Student: The target is cytochrome c from a Campylobacterales bacterium.

Target sequence: MKCSTKKITGIMLFLLCTVNTFAASGAELAKKLNLNAGDKASRQWERVFSSSDKLKEIGAAGLSDGEKSALKAYLIDHAADSDKPAAAGK

Starting binder: QSFIESVRKKVDAILELFVIKRTISADDAIDSVNKIFNSARAEARKSFSGKELEEMQRMLRDMQRTTVRTIEALEAQ

Structure prediction before any mutation:
Amino acid sequence: MKCSTKKITGIMLFLLCTVNTFAASGAELAKKLNLNAGDKASRQWERVFSSSDKLKEIGAAGLSDGEKSALKAYLIDHAADSDKPAAAGK
Amino acid sequence: QSFIESVRKKVDAILELFVIKRTISADDAIDSVNKIFNSARAEARKSFSGKELEEMQRMLRDMQRTTVRTIEALEAQ
């Protein structure tokens, strides 16, 4: 999106608002990384996201902070001991 | 029925190691239980179809959740 600026410098445009809401959902990230939330309990997922080595093992080390947060929340919400555990391979 | 019984026997073996023999941690018990149920659901897809498979998958998911929550509750004691 481009914003019009005042005529102080007619050709110099300051595009300060980009409206992008394309954050991948935690579910989409889990699918891309081939992670099954039901493989671990919530507390085990917490430990994964607290360890850079474990994050690297699941392929999540390269994700942005926002993506890591979304993925972690999804995995915990559907963990083996949650109210909605994900089945393996689903 | 005998399919579910075989799954229960495998889970009971893990619970014996955790509760009675105390030779594995809660985390190890949960990992083993999760693997048992992942394998059971994959085997169910080979053996059942349609509504019977759906019911089996739901039953396996419920058993897994109950078992994992039980291990967590026992650890907290």

Tutor: All structures and binding effects here are computed predictions, not experimental measurements.

Student: What does Asp31Ser + Val68Ala do to the starting binder?

Tutor: It ranks worse and is dropped. Originally, Asp31 on binder helix 2 hydrogen-bonds to target Gln44, and Val68 on helix 3 rests against target Asp81. Shorter side chains may not reach, but the variant has no reliable pose, and neither change can be blamed alone.

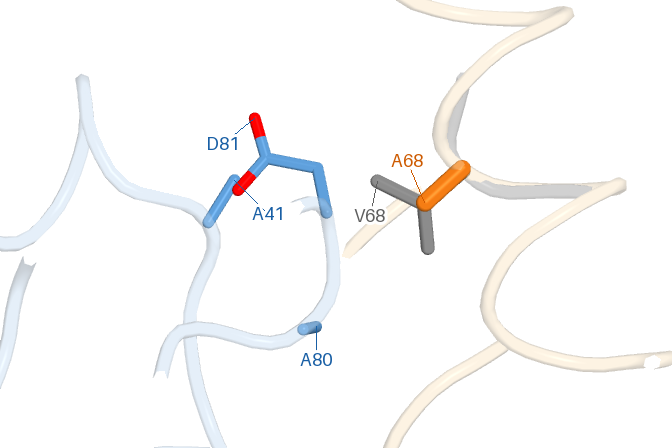
Val68Ala overlaid on the earlier pose near target Ala41, Ala80 and Asp81, with the old side chain gray, the new orange and target residues blue. Dashes in these pictures mark polar contacts in a single prediction; the text counts only contacts that most of the models share.

Student: And Arg65Gln, on helix 3?

Tutor: Computed binding holds about level, so Arg65 stays. Packing against target Asp81 gives way to a hydrogen bond with the target's Ser82 backbone, apparently an even trade.

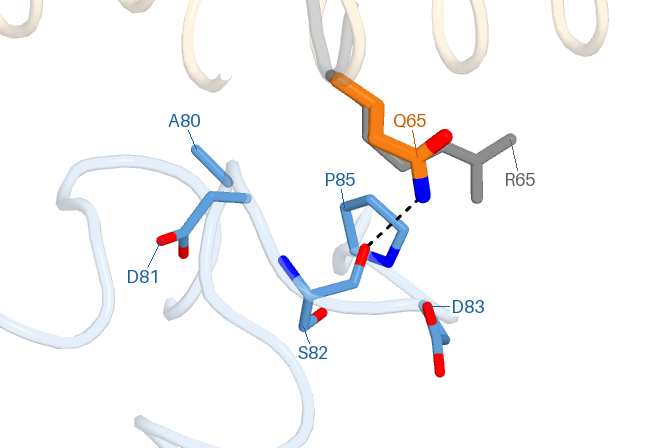
Arg65Gln beside target Asp81 and Ser82.

Student: How about Ile30His + Arg61Trp?

Tutor: This ranks worse than the start. Binder Ile30 only grazes target Ala41, Arg43 and Gln44, while binder Arg61 has no consistent partner. The new rings may fit poorly, but without a dependable pose the cause is unclear.

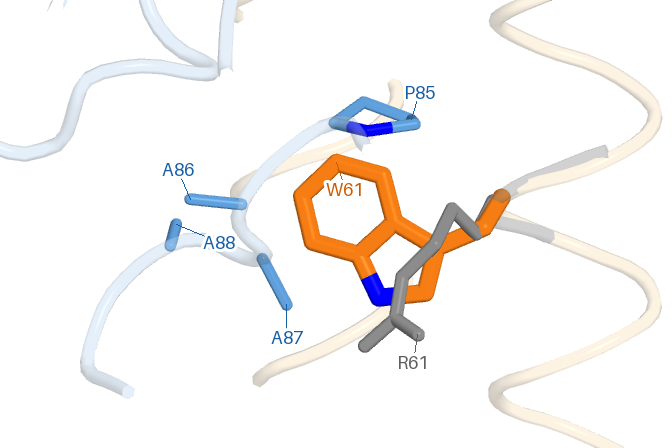
Arg61Trp overlaid on the earlier pose near target Pro85 through Ala88.

Student: What happens with Asn38Lys, on helix 2?

Tutor: Computed binding goes up sharply, making this the best design so far. Asparagine hydrogen-bonds to target Asp39, whereas lysine lies against it and forms a salt bridge. A long, positive side chain seems well suited to this acidic spot. Binder Gln57 also gains contact with target Ala88.

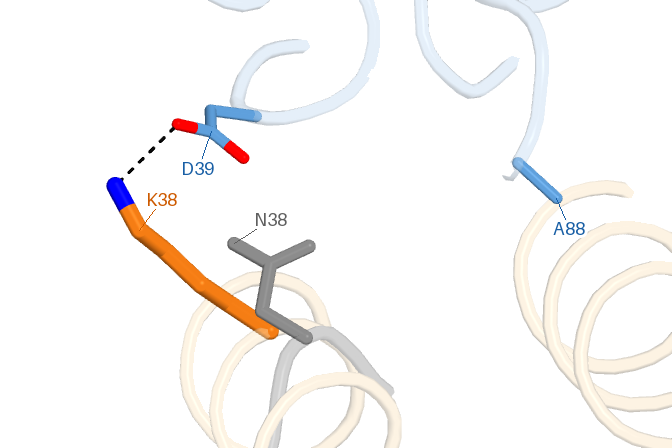
Asn38Lys with target Asp39 and Ala88.

Student: With Lys38 carried forward, what does Arg69Lys do?

Tutor: The design ranks worse, so Arg69 stays. Lysine keeps the packing against target Asp81 and the salt bridge to target Asp83, but loses the hydrogen bond to the Asp81 backbone. Arginine's branched tip is probably better at serving several partners. Binder Arg41 also loses a salt bridge to target Asp39.

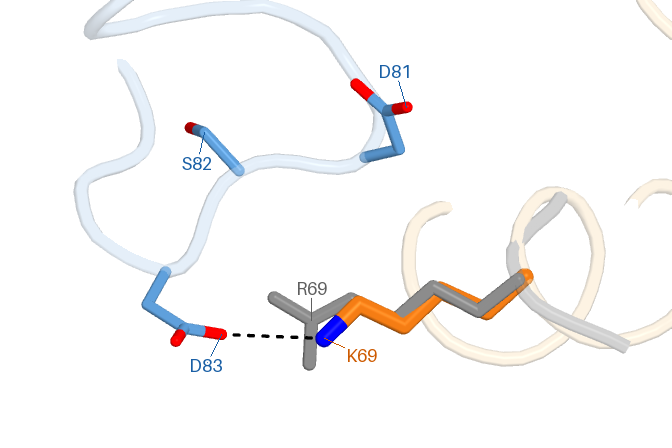
Arg69Lys beside target Asp81, Ser82 and Asp83.

Student: What about Asp31Gly + Glu72Asp?

Tutor: Computed binding goes down steeply, with no trustworthy pose. Glycine cannot make the side-chain hydrogen bond to target Gln44 and may loosen helix 2. Binder Glu72 touches target Asp81 despite their like charges, and aspartate keeps that charge with less reach. Either change could be responsible.

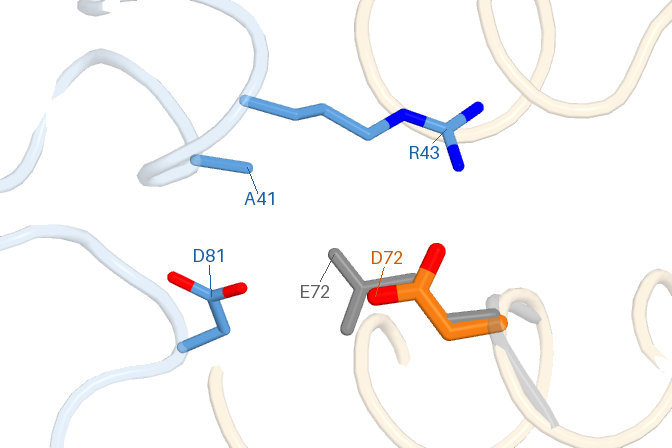
Glu72Asp overlaid on the earlier pose near target Ala41, Arg43 and Asp81.

Student: And Glu75Leu, near the end of helix 3?

Tutor: It ranks far worse. Glutamate forms a salt bridge with target Arg43, which leucine cannot do. The variant cannot be placed with confidence, but the charge pair looks important.

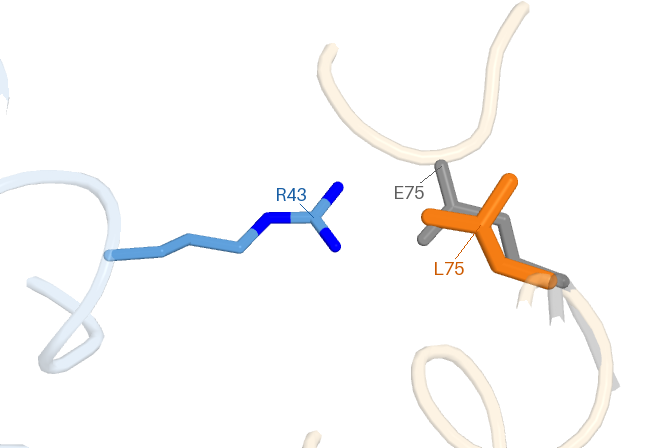
Glu75Leu overlaid on the earlier pose near target Arg43.

Student: How does Lys38Leu fare?

Tutor: Computed binding goes far down, and the pose becomes uncertain. Leucine offers hydrocarbon for packing but no charge to pair with target Asp39, which suggests that lysine's benefit depends on its charge.

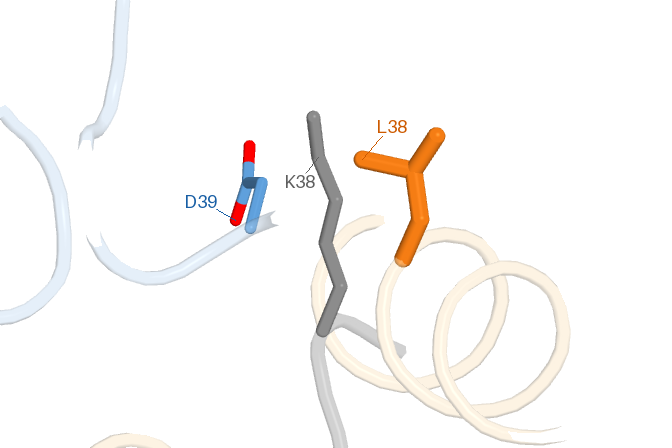
Lys38Leu beside target Asp39.

Student: What does Arg61Ile do on helix 3?

Tutor: It ranks far better and becomes the best design so far. In the Lys38 design, Arg61 hydrogen-bonds to the backbone of target Ala86. Isoleucine instead nestles against target Pro85 and Ala87, a nonpolar patch that plausibly prefers a compact hydrophobic partner. Nearby, binder Arg65 gains contact with target Pro85 and a hydrogen bond to the target's Asp83 backbone, while binder Arg69 gains one to the target's Ser82 backbone.

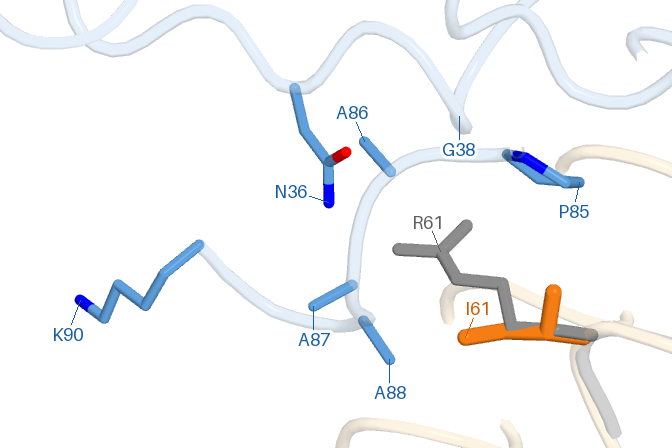
Arg61Ile with target Pro85, Ala86, Ala87 and Ala88.

Student: With Lys38 and Ile61 in place, what does Arg65Gln do?

Tutor: The ranking hardly moves, and Arg65 is kept. Both side chains lean on target Asp81 and Pro85, and the hydrogen bond to the target backbone simply shifts from Asp83 to Ser82.

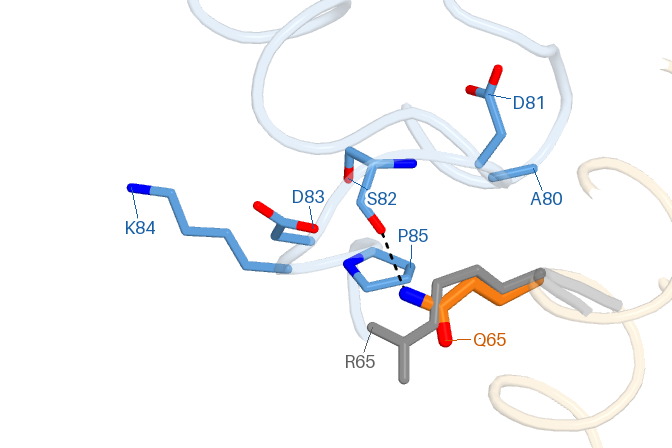
Arg65Gln near target Asp81, Ser82, Asp83 and Pro85.

Student: And Asn34Val, on helix 2?

Tutor: Computed binding goes down. Valine still touches target Asp39 but cannot make asparagine's hydrogen bonds to that residue's backbone and to target Gln44. The salt bridges from binder Asp27 to target Arg43 and from binder Arg41 to target Asp39 also disappear, as does the packing of binder Lys38. New contacts from binder Ile30 and Gln64 evidently do not compensate.

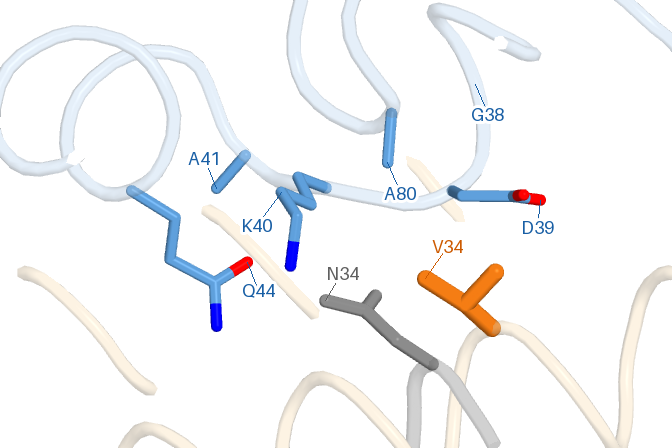
Asn34Val among target Asp39, Ala41 and Gln44.

Student: What about Glu16Asp, on helix 1?

Tutor: It ranks about the same and is not adopted. Neither side chain makes lasting contact with the target. Binder Arg65 loses its contact with target Pro85, at little apparent cost.

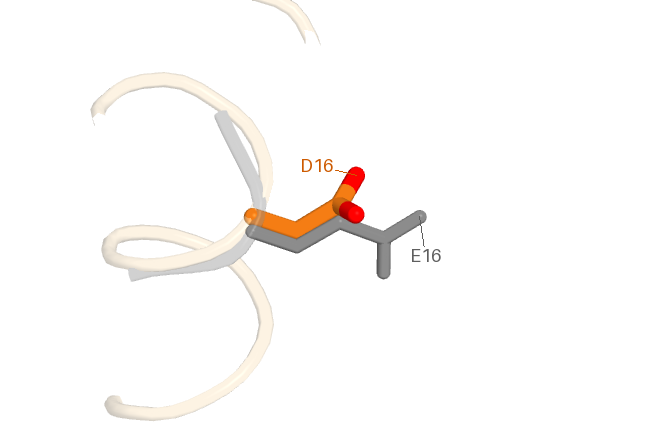
Glu16Asp, with no target residue close enough to draw.

Student: How does Val68Asn + Glu75Tyr do?

Tutor: That pair ranks far worse. Binder Asn68 sits against target Ala80 and Asp81, but binder Tyr75 merely brushes target Arg43, where glutamate makes a salt bridge. Binder Asp27 also loses its bridge to Arg43, and binder Asn34 and Arg41 lose polar contacts, though Ile30 and Arg45 gain contacts. The result echoes Glu75Leu, but Asn68 may share the blame.

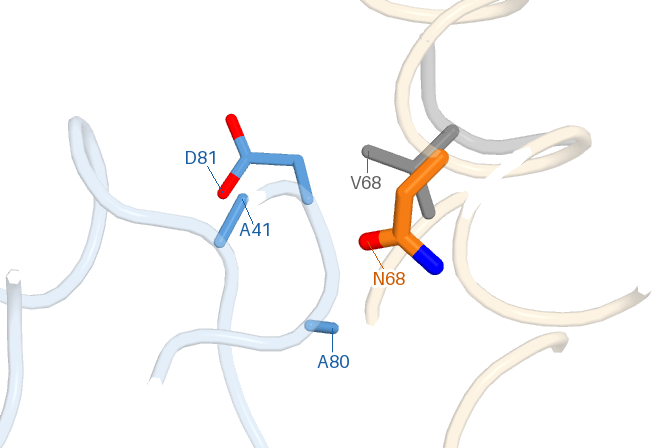
Val68Asn beside target Ala41, Ala80 and Asp81.

Student: What happens with Glu72Val?

Tutor: Computed binding goes down a long way. Valine removes a negative charge beside target Asp81, which might seem helpful, yet it scarcely reaches that residue or target Arg43. Binder Asn34 also loses its hydrogen bond to target Gln44. The lost contacts may outweigh any relief from repulsion, though they do not fully explain so large a drop.

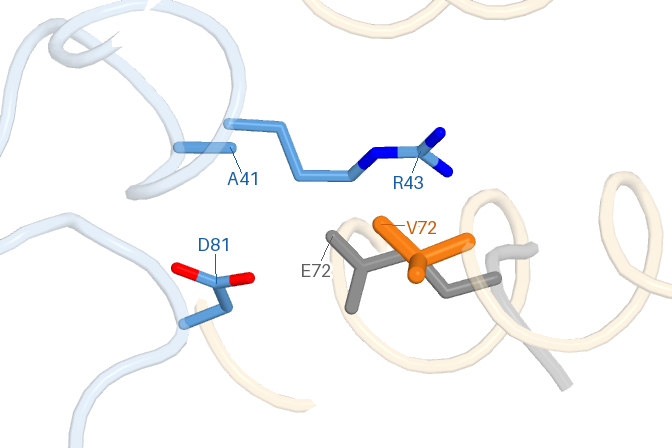
Glu72Val near target Ala41, Arg43 and Asp81.

Student: And Asp27Ala + Ile61Gly?

Tutor: The design ranks far worse and has no reliable pose. Alanine removes the helix 2 acid that bridges to target Arg43 and Arg47, while glycine removes the side chain covering target Pro85 and Ala87. Both losses plausibly matter, but their shares cannot be separated.

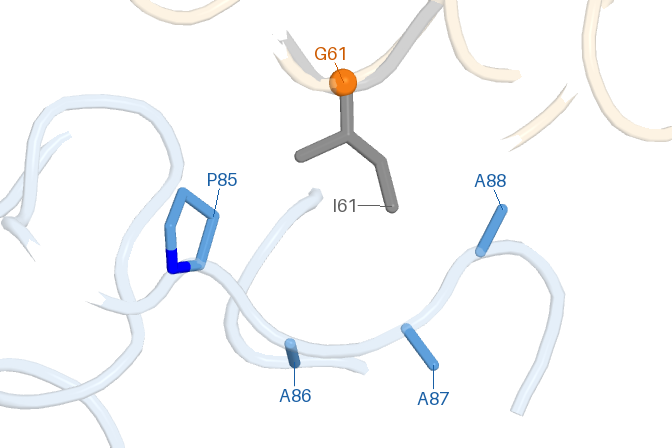
Ile61Gly overlaid on the earlier pose near target Pro85 and Ala87.

Student: What does Arg65Lys do?

Tutor: Computed binding is essentially unchanged, so Arg65 remains. Lysine keeps the contact with target Pro85 and the hydrogen bond to the target's Asp83 backbone. It gives up packing against target Asp81, which appears dispensable at this position.

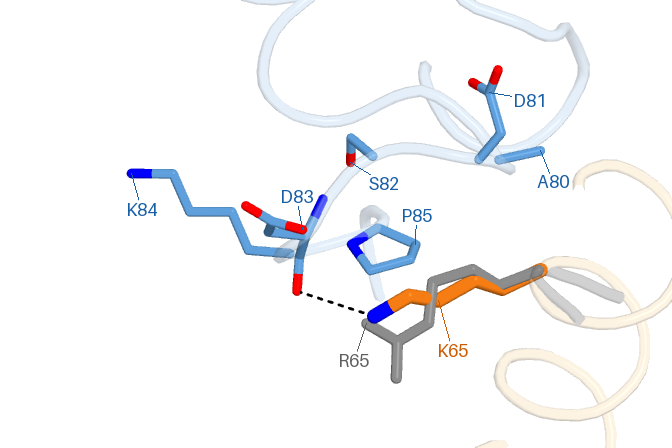
Arg65Lys near target Asp81, Asp83 and Pro85.

Student: How about Gln1Ser + Gln64His?

Tutor: It ranks better, and both changes are kept. Binder position 1, in the opening loop, has no steady partner before or after. On helix 3, histidine keeps glutamine's packing against target Ala80 but loses its hydrogen bond to the target's Gly38 backbone. These contacts do not explain the gain, and neither change can be credited alone.

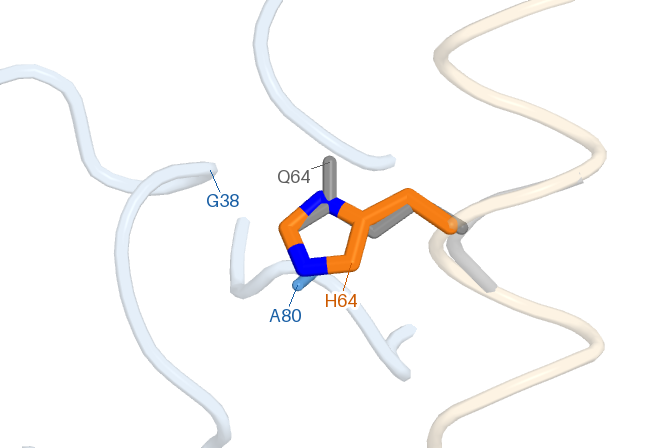
Gln64His beside target Gly38 and Ala80.

Student: Which design is best overall?

Tutor: The one carrying Gln1Ser + Asn38Lys + Arg61Ile + Gln64His. It ranks far better than the start, and its interface is confidently predicted.

Final binder: SSFIESVRKKVDAILELFVIKRTISADDAIDSVNKIFKSARAEARKSFSGKELEEMQRMLIDMHRTTVRTIEALEAQ

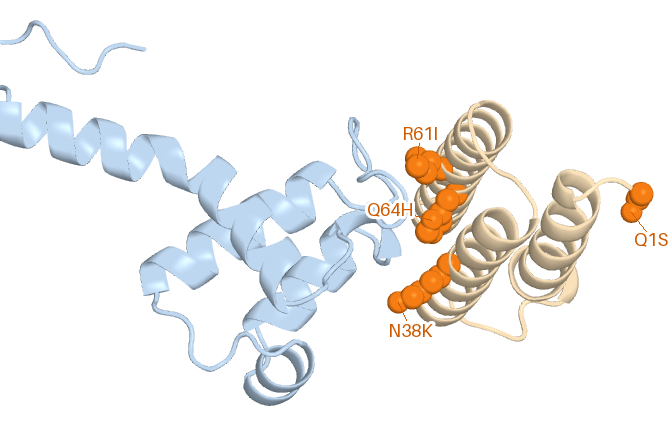
The final complex, with the target pale blue, the binder pale orange and the side chains that differ from the start as orange spheres.

Student: So what does this target want from a binder?

Tutor: The predictions favor complementary charges alongside a small hydrophobic contact. Acids at binder positions 27 and 75 pair with target Arg43, and the first also reaches target Arg47. Binder Lys38 and Arg41 pair with target Asp39, while binder Arg69 engages target Asp83 and the adjoining backbone. Binder Ile61 covers target Pro85 and Ala87.

They also favor keeping binder Asn34 for its hydrogen bonds and Glu72 despite its like-charged neighbor. Binder Asp31, His64 and Val68 belong to the favored interface too, though, as with Asp27, the evidence comes only from paired changes. Binder position 65 accepts arginine, lysine or glutamine.

The predictions argue against putting nonpolar side chains at binder positions 34, 38, 72 or 75, or swapping Arg69 for lysine. Paired changes that shorten interface side chains also lower computed binding.